Designing a nanobody against a DUF1801 domain-containing protein

This site on a DUF1801 domain-containing protein mixes aromatic rings and other nonpolar groups with hydroxyls and charges. A binder has to cover the greasy surface without stranding polar groups away from water or a partner. All structures and binding effects described here are computed predictions, not measurements.

Target sequence: MAPQFATIDDYIASYPDDVQSILEEVRRTIRSAVPAPGETISYAMPTITLDGKPLVYFAAWKQHIGLYPIPRADEATERDLAPYRSTKDTVKLPFDKPIPYDLVKRLAELLVTKRAENAD

Starting nanobody: QVQLVESGGGLVQAGGSLRLSCAASGRDLDEYIFAWFRQAPGKEREFVAAVAGEGGTNYADSVKGRFTISRDNAKNTVFLQMNSLKPEDTAVYYCAAVDPDGFHGFDWKDGYWGQGTQVTVSS

Predicted starting complex, target first:
């Protein structure tokens, strides 16, 4: 009987302990950058919301954490992102290397800023 | 290119069960999100269930506890186990797939779709 994930807590609990720790720290890091963040599961993925609308999705895959969508940043940030960029708007954080939590925070801050710019 | 073929539909009495299959073919499907949708006559297509990664799932409220989505990654096959079927579950059931790498508006219409399989639940 496959478990149903209604919350990010339930999603994270379904993974091995080392992946759980990474997922919790990614979650915490994104939330730290988002004012009054919400949480849901959308597209079967953990979702952080801002003002009730999805801001960023993250999920564990076999060998990495995926972050979606990560739009083009400034040139300096893109140089830091280059090892993690996949095609289009995806960032992949491999499990077999240190997770760059400071970069995750910068990406969450970028998304908040872009949301505010588009609201004007 | 991704192709999706549904099977397993049919006629069943209320309270019965059916298992739908969706065979997916294409390249690099490991990181796709798969879902089941359904459309009853005269109604809009509605979300039923989705599966991503190794175990992330979510369900529409109307099917929670009765339907189970699962995925066999080795065979690129997605299943929908439907139990305790009701006449209001009667619909064409569609398998859909989307690559999260292309999320520009998070619209399932931009994904790949099968042709559907008819499920009819008689009272």
């Amino acid at each position: 009987m496959a478990p149903q994930f209604a919350t990010i807590d339930d999603y994270i609990a379904s993974y091995p302990d080392d992946v759980q720790s990474i997922l919790e720290e990614v979650r915490r890091t994104i939330r730290s950058a988002v004012p009054a963040p919400g949480e849901t599961i959308s597209y079967a993925m953990p979702t952080i919301t801002l003002d009730g609308k999805p801001l960023v999705y993250f999920a564990a895959w076999k060998q990495h954490i995926g972050l979606y969508p990560i739009p083009r940043a400034d040139e300096a940030t893109e140089r830091d992102l280059a090892p993690y960029r996949s095609t289009k708007d995806t960032v992949k954080l491999p499990f077999d290397k240190p997770i760059p939590y400071d970069l995750v925070k910068r990406l969450a801050e970028l998304l908040v800023t872009k949301r505010a710019e588009n609201a004007d | 290119q991704v192709q999706l073929v549904e099977s397993g539909g049919g006629l069943v009495q209320a309270g019965g069960s059916l298992r739908l299959s969706c065979a997916a073919s294409g390249r690099d499907l490991d990181e796709y999100i798969f879902a089941w949708f359904r459309q009853a006559p005269g109604k809009e297509r509605e979300f039923v269930a989705a599966v991503a990664g190794e175990g992330g799932t979510n369900y529409a409220d109307s099917v929670k506890g009765r339907f189970t989505i699962s995925r066999d990654n080795a065979k690129n096959t997605v299943f929908l186990q439907m139990n305790s079927l009701k006449p209001e579950d009667t619909a064409v059931y569609y398998c859909a797939a989307v690559d999260p790498d292309g999320f520009h508006g998070f619209d399932w219409k931009d994904g790949y779709w099968g042709q559907g399989t008819q499920v009819t639940v008689s009272s």

Numbering runs sequentially along each chain and follows no antibody scheme. Target residues are marked as such; all others belong to the binder, whose binding loops are CDR1, CDR2 and CDR3. Each trial modifies the best design so far, called the reference, and is compared with it.

Trial 1. Q: Ile33 in CDR1 rests against target Tyr43 and Met45, Gly55 in CDR2 grazes target Tyr15, and Asp101 in CDR3 hydrogen-bonds to target Thr87 and Thr90. Is a variant changing isoleucine 33 to tyrosine, glycine 55 to arginine and aspartate 101 to asparagine worse at binding than the reference? A: Yes, it is predicted to be far worse, with no reliable binding arrangement. Crowding at position 33 or weaker hydrogen bonds at 101 could contribute, but the replacements cannot be separated.

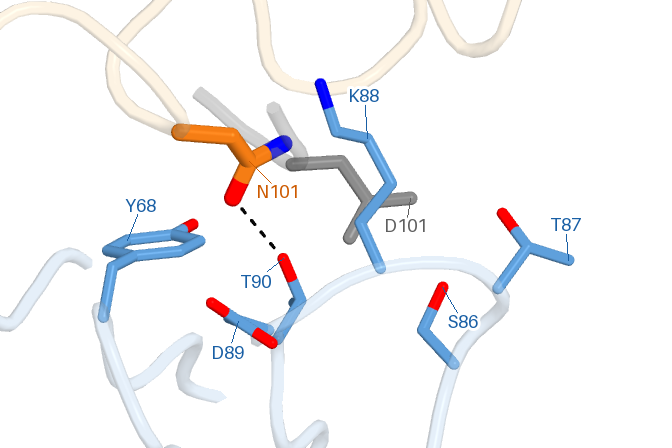
Aspartate 101 to asparagine, with the old side chain gray, the new one orange, and target residues, including Thr87 and Thr90, blue. Here and below, any dashes link polar atoms that lie close in one sampled model; the discussion ignores those that don't recur across predictions.

Trial 2. Q: Gly56 in CDR2 only brushes target Tyr11 and Ala44. Does glycine 56 to phenylalanine bring about stronger binding? A: No; predicted binding roughly matches the reference, which stays. The ring lies against target Ala6, Tyr11, Ile41 and Ala44, and Glu54 meets target Tyr15, but Ala52 loses its packing on target Ala44. Gains and losses may cancel.

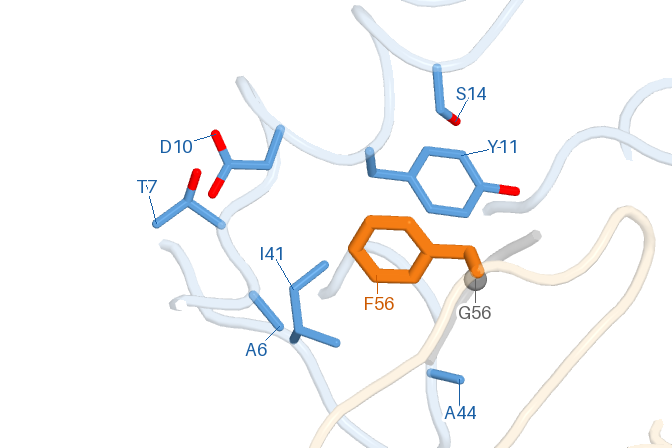
Glycine 56 to phenylalanine, near target Ala6, Tyr11, Ile41 and Ala44.

Trial 3. Q: Ala52 in CDR2 sits against target Ala44. Phe106 in CDR3 contacts target Tyr43 and Tyr57, and its backbone hydrogen-bonds to the former. Do alanine 52 to tyrosine and phenylalanine 106 to tyrosine enhance binding? A: No, they greatly reduce predicted binding, and the binder cannot be placed with confidence. Either a ring at 52 or a hydroxyl at 106 may lack room.

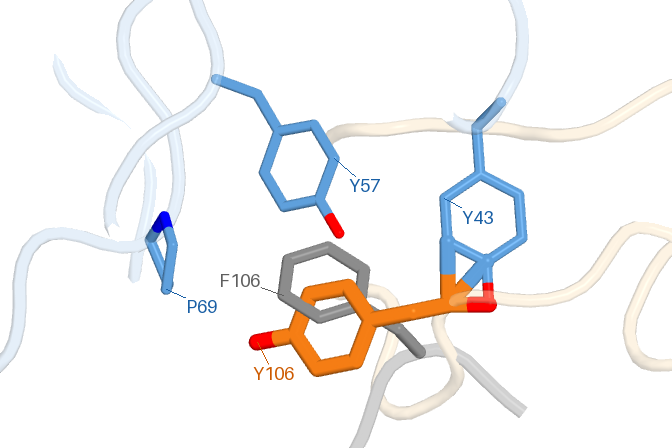
Phenylalanine 106 to tyrosine, with target Tyr43, Tyr57 and Pro69.

Trial 4. Q: Phe103 in CDR3 hardly reaches target Tyr43. Is phenylalanine 103 to leucine likely to hurt the interaction? A: No, the modelled interaction stays about the same, and the reference stands. Leucine skims target Met45, while Asp101 gains hydrogen bonds to the backbone of target Asp89 and Thr90. The ring apparently contributes little in this design.

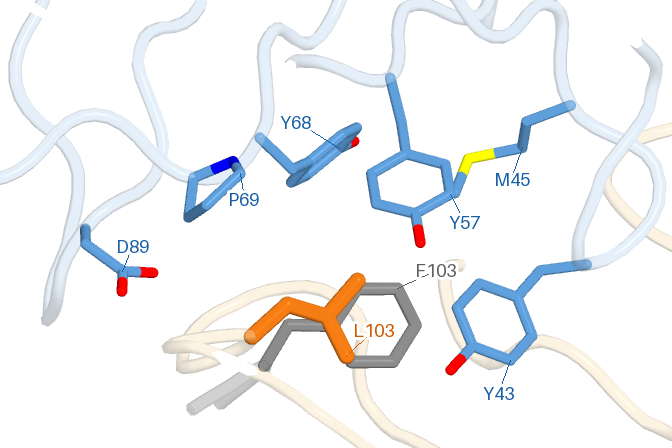
Phenylalanine 103 to leucine, with target residues including Tyr43, Met45 and Asp89.

Trial 5. Q: Gly55 grazes target Tyr15, Thr57 in CDR2 brushes target Pro3, Ile41 and Ala44, and Pro100 in CDR3 leans on target Tyr68. Would glycine 55 to isoleucine, threonine 57 to tryptophan and proline 100 to phenylalanine help or hurt? A: Hurt, and badly, according to the prediction, which yields no dependable complex. Three larger side chains may overfill the interface, and removing proline may loosen CDR3.

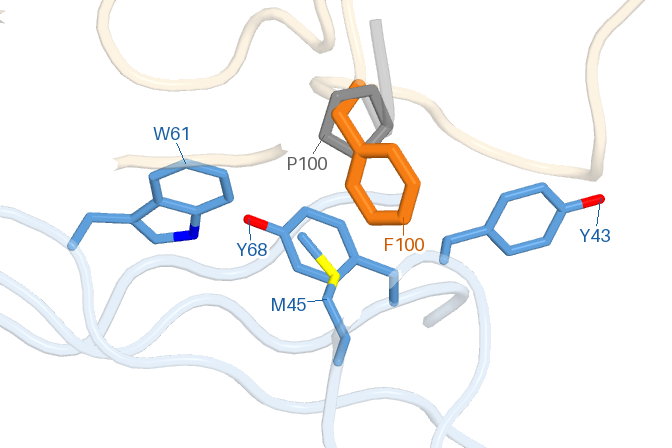
Proline 100 to phenylalanine, with target Tyr43, Met45, Trp61 and Tyr68.

Trial 6. Q: Tyr32 in CDR1 and Gly55 lightly touch target Trp61 and Tyr15, respectively, while His104 in CDR3 hydrogen-bonds to target Asp89. How do tyrosine 32 to isoleucine, glycine 55 to tyrosine and histidine 104 to phenylalanine affect affinity? A: Predicted affinity increases, and all three enter the reference. Tyr55 covers target Ser14, Tyr15 and Pro16, and its backbone hydrogen-bonds to that tyrosine. Phe104 meets target Pro69, Ile32 remains peripheral, and Asn58 loses a hydrogen bond. The added ring packing plausibly helps, though this trial isolates no single replacement.

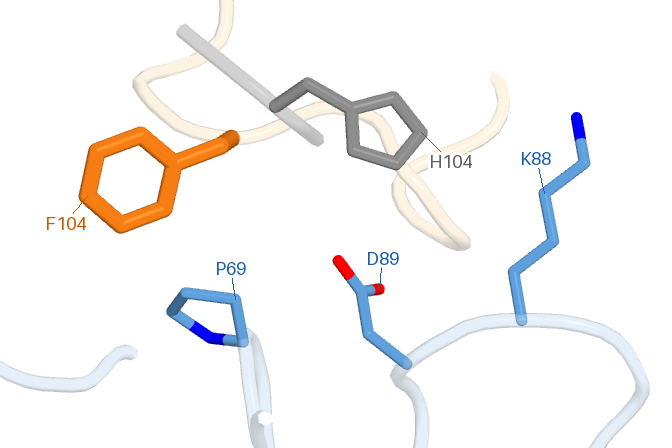
Histidine 104 to phenylalanine, beside target Pro69, Lys88 and Asp89.

Trial 7. Q: Glu54 in CDR2 now lies against target Lys62 and makes backbone hydrogen bonds with target Tyr15 and Ala60. Asp107 in CDR3 just reaches target Tyr43. Is the variant with glutamate 54 to lysine and aspartate 107 to glutamate worse at binding? A: No, it is predicted to be better, and both are carried forward. Neither new residue makes much contact, but Asp30 gains a salt bridge to target Lys62, and Asn58 and Asp101 hydrogen-bond to the target's Ala44 backbone and Thr87, respectively. The benefit may be indirect.

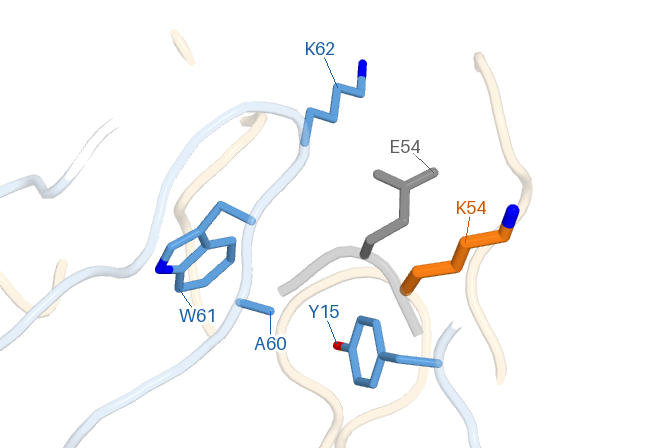
Glutamate 54 to lysine, with target Tyr15, Ala60, Trp61 and Lys62.

Trial 8. Q: Asn58 in CDR2 contacts target Ile41 and hydrogen-bonds to the backbone of target Ala44. Does asparagine 58 to serine bring about stronger binding? A: No, predicted binding weakens. Serine touches target Ala44 without the hydrogen bond, probably because it is too short, and the Asp30 salt bridge disappears.

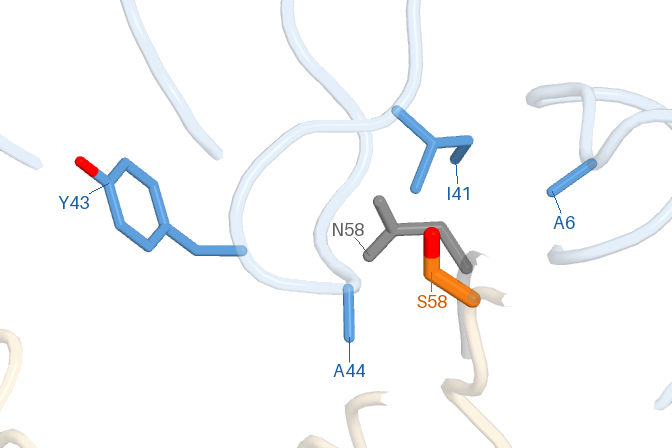
Asparagine 58 to serine, near target Ile41, Tyr43 and Ala44.

Trial 9. Q: Gly53 in CDR2 makes faint contact with target Ala60 and Trp61. Does glycine 53 to leucine enhance binding? A: No, it reduces modelled binding, although leucine nestles against target Trp61 and Lys62. The contacts do not explain this; the loop may need a backbone shape that glycine adopts more easily.

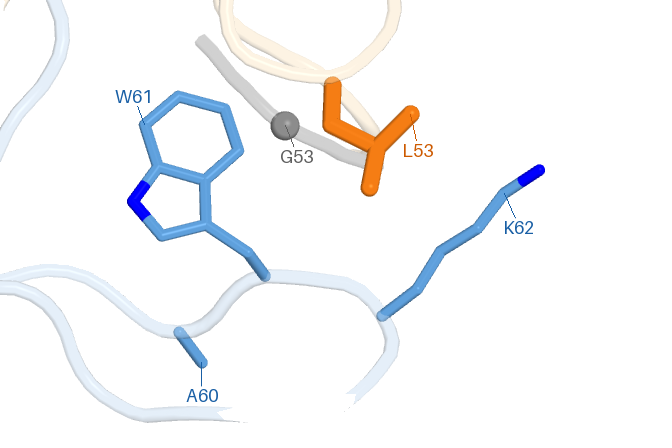
Glycine 53 to leucine, beside target Ala60, Trp61 and Lys62.

Trial 10. Q: Tyr55 rests on target Ser14 and Tyr15. Is tyrosine 55 to tryptophan likely to hurt the interaction? A: Yes, it is expected to hurt greatly. Tryptophan keeps both partners, but the Asp30 salt bridge and the bond from Asp101 to target Thr87 are lost. Accommodating the larger ring may disturb the fit elsewhere.

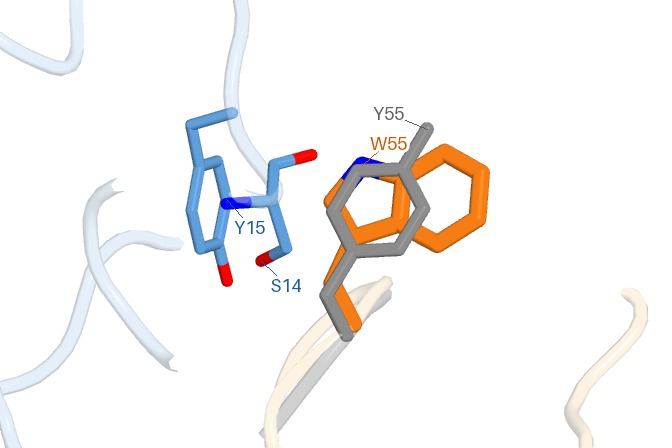
Tyrosine 55 to tryptophan, with target Ser14 and Tyr15.

Trial 11. Q: Beside the Tyr55 contact with target Ser14 and Tyr15, Gly56 skims target Tyr11, Tyr15 and Ala44, and Thr57 skims target Ala6, Ile41 and Ala44. Would tyrosine 55 to phenylalanine, glycine 56 to proline and threonine 57 to isoleucine help or hurt? A: They are predicted to hurt severely, leaving the binder's placement uncertain. Proline could distort CDR2, but its effect is entangled with the other two.

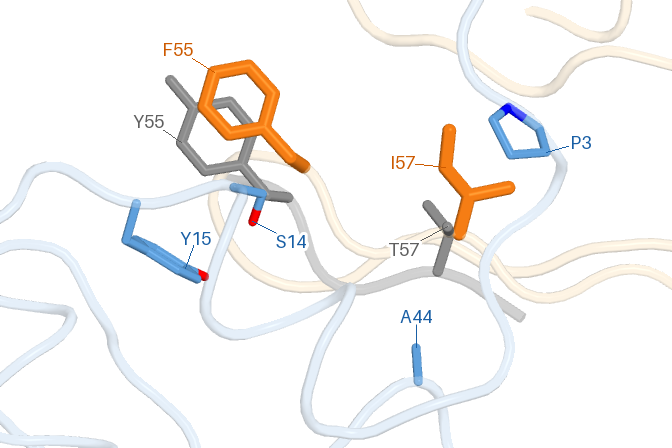
Tyrosine 55 to phenylalanine and threonine 57 to isoleucine, with target Pro3, Ser14, Tyr15 and Ala44.

Trial 12. Q: Gly56 brushes target Tyr11, Tyr15 and Ala44, while Asn58 holds target Ile41 and the Ala44 backbone. What do glycine 56 to leucine and asparagine 58 to tyrosine do to affinity? A: Computed affinity decreases sharply. Leucine contacts target Phe5, Tyr11 and Ala44, but Tyr58 only grazes target Gln4, and the Ala52 packing and Asp30 salt bridge go. Since a bulky residue at 56 is tolerated in trial 2, losing Asn58 is the likelier cause.

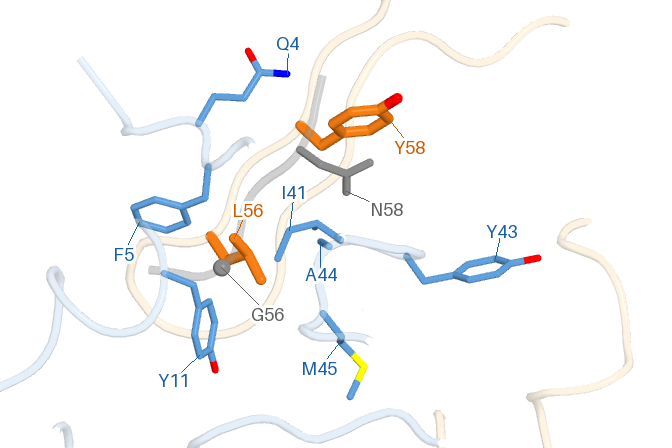
Glycine 56 to leucine and asparagine 58 to tyrosine, with target residues including Gln4, Tyr11, Ile41 and Ala44.

Trial 13. Q: Trp108 in CDR3 presses against target Tyr43. Is the tryptophan 108 to phenylalanine variant worse at binding than the reference? A: Yes, far worse in the prediction. Phenylalanine makes no lasting target contact, and the Asp30 salt bridge is lost, though Tyr55 and Tyr59 gain packing on target Phe5 and Gln4. The smaller ring probably cannot reach target Tyr43.

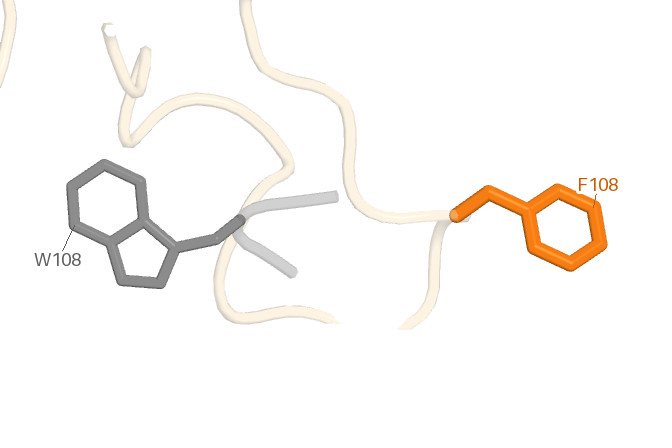
Tryptophan 108 to phenylalanine, with the old binder overlaid on the new pose and no target residue near enough to draw.

Trial 14. Q: Ile32 scarcely touches target Trp61. Does isoleucine 32 to tyrosine, restoring the starting residue, bring about stronger binding? A: Yes, stronger binding is predicted, and this becomes the reference. Tyr32 is just as peripheral, so its own contacts do not explain the gain. It may help position the loops: Tyr59 meets target Gln4, Phe103 meets target Lys88, and the Phe104 backbone hydrogen-bonds to target Asp89. The Asp30 salt bridge and the Asp101 bond to target Thr87 are lost, suggesting that neither is essential.

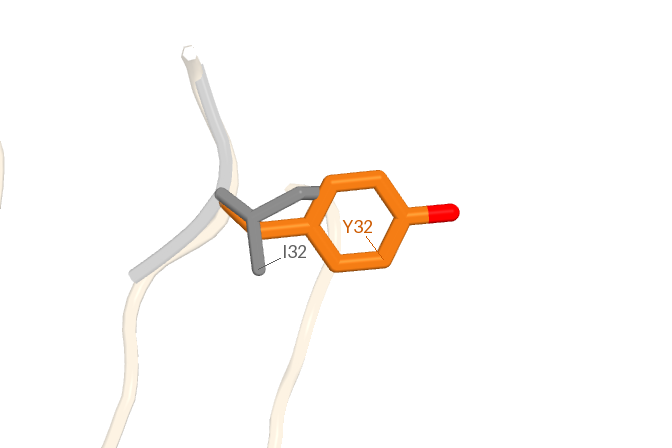
Isoleucine 32 to tyrosine, with no target residue close enough to show.

Trial 15. Q: Gly53 grazes target Trp61, and Tyr55 covers target Ser14 and Tyr15. Do glycine 53 to tyrosine and tyrosine 55 to valine enhance binding? A: No, they reduce predicted binding greatly. Tyr53 lies against target Trp61 and Lys62, and Val55 keeps both partners. Losing glycine may strain the loop, as suggested for leucine, and valine may bury less surface than tyrosine.

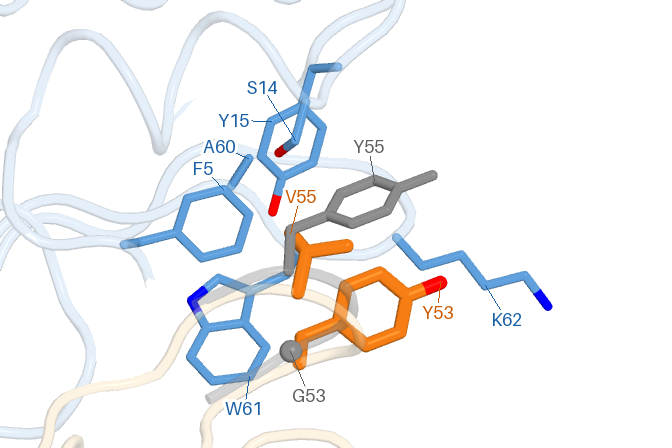
Tyrosine 55 to valine and glycine 53 to tyrosine, near target Ser14, Tyr15, Trp61 and Lys62.

Trial 16. Q: With Tyr55 sitting on target Ser14 and Tyr15, is tyrosine 55 to glycine likely to hurt the interaction? A: Yes, the predicted loss is large. Glycine only brushes those residues, and Asp101 and Phe104 lose contacts along target Lys88 to Thr90. This lone replacement shows that Tyr55 matters, perhaps by steadying the whole binder as well as packing locally.

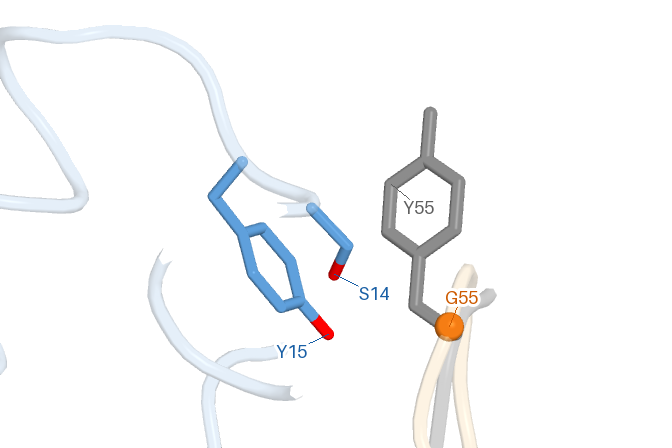
Tyrosine 55 to glycine, beside target Ser14 and Tyr15.

Trial 17. Q: Ala50 in CDR2 lightly touches target Tyr43 and Ala44, Thr57 skims target Ile41 and Ala44, and Phe103 leans on target Lys88. Would alanine 50 to tryptophan, threonine 57 to methionine and phenylalanine 103 to tryptophan help or hurt? A: Hurt, by a wide computed margin, and no trustworthy complex emerges. Tryptophan at 50 might crowd target Tyr43, although any of the three could be responsible.

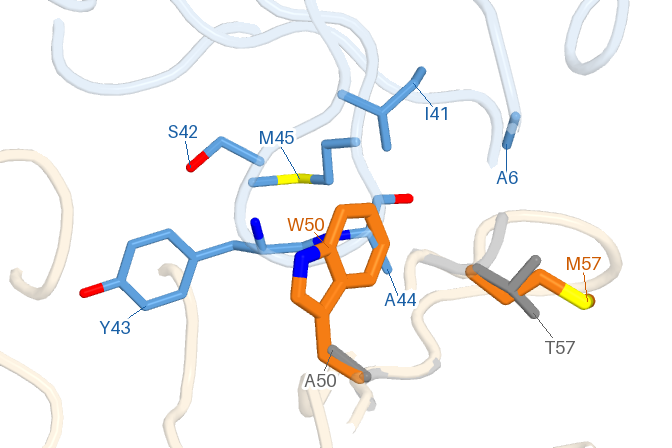
Threonine 57 to methionine and alanine 50 to tryptophan, overlaid on the earlier pose near target Ile41, Tyr43 and Ala44.

Trial 18. Q: Tyr55 covers target Ser14 and Tyr15, the Phe104 backbone bonds to target Asp89, and Phe106 sits among target Tyr43, Met45, Tyr57 and Tyr68. How do tyrosine 55 to glycine, phenylalanine 104 to histidine and phenylalanine 106 to proline affect affinity? A: Predicted affinity decreases steeply, and the binder shifts. His104 hydrogen-bonds to target Asp89, but Gly55 makes only glancing contacts, Pro106 keeps just target Tyr43, and Glu31 loses its salt bridge to target Lys92. Glycine at 55 is already costly alone; removing the Phe106 ring probably adds to the damage.

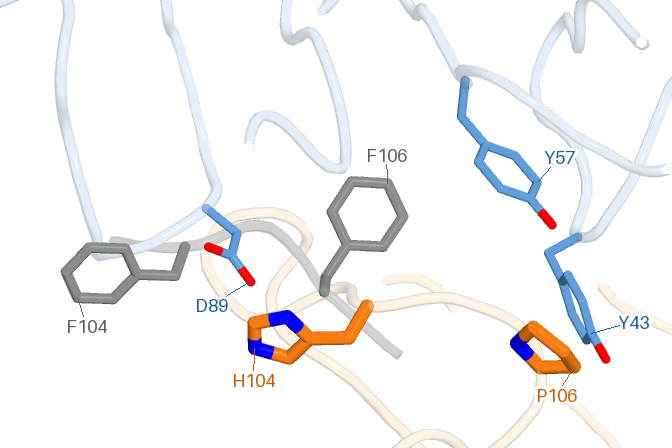
Phenylalanine 106 to proline and phenylalanine 104 to histidine, with the old binder overlaid on the new pose near target Tyr43, Tyr57 and Asp89.

The best design comes from trial 14 and is predicted to bind far better than the start, with a confidently modelled interface. It differs from the start at Lys54, Tyr55, Phe104 and Glu107.

Final nanobody: QVQLVESGGGLVQAGGSLRLSCAASGRDLDEYIFAWFRQAPGKEREFVAAVAGKYGTNYADSVKGRFTISRDNAKNTVFLQMNSLKPEDTAVYYCAAVDPDGFFGFEWKDGYWGQGTQVTVSS

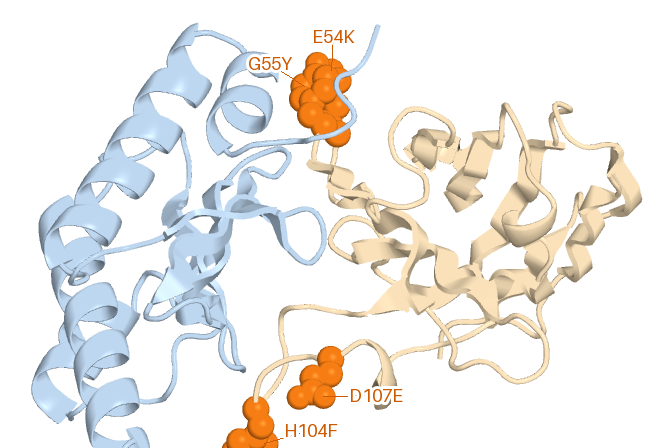
The whole final complex, with the target pale blue, the binder pale orange, and side chains that differ from the start as orange spheres.

The predictions favor a binder that surrounds target Tyr43 and its neighbors with nonpolar side chains: Ile33, Val98, Pro100, Phe106 and Trp108, where phenylalanine is no substitute for tryptophan. They also favor tyrosine at 55 against target Ser14 and Tyr15, over both glycine and tryptophan, and asparagine at 58 to reach the target's Ala44 backbone. Tyrosine is preferred to isoleucine at 32 despite little direct contact. Two carboxylates serve the polar regions, Glu31 at target His64 and Lys92 and Asp101 at target Ser86 and Thr90, though neither is tested alone.

The predictions disfavor bulk at Gly53, and every combination that puts a large ring at 33, 50, 52, 57 or 100 fares poorly, although individual blame is uncertain. Extra contacts, as at 53 and 56, bring no predicted gain by themselves, so added packing looks most promising where it leaves the loop shapes and main anchors intact.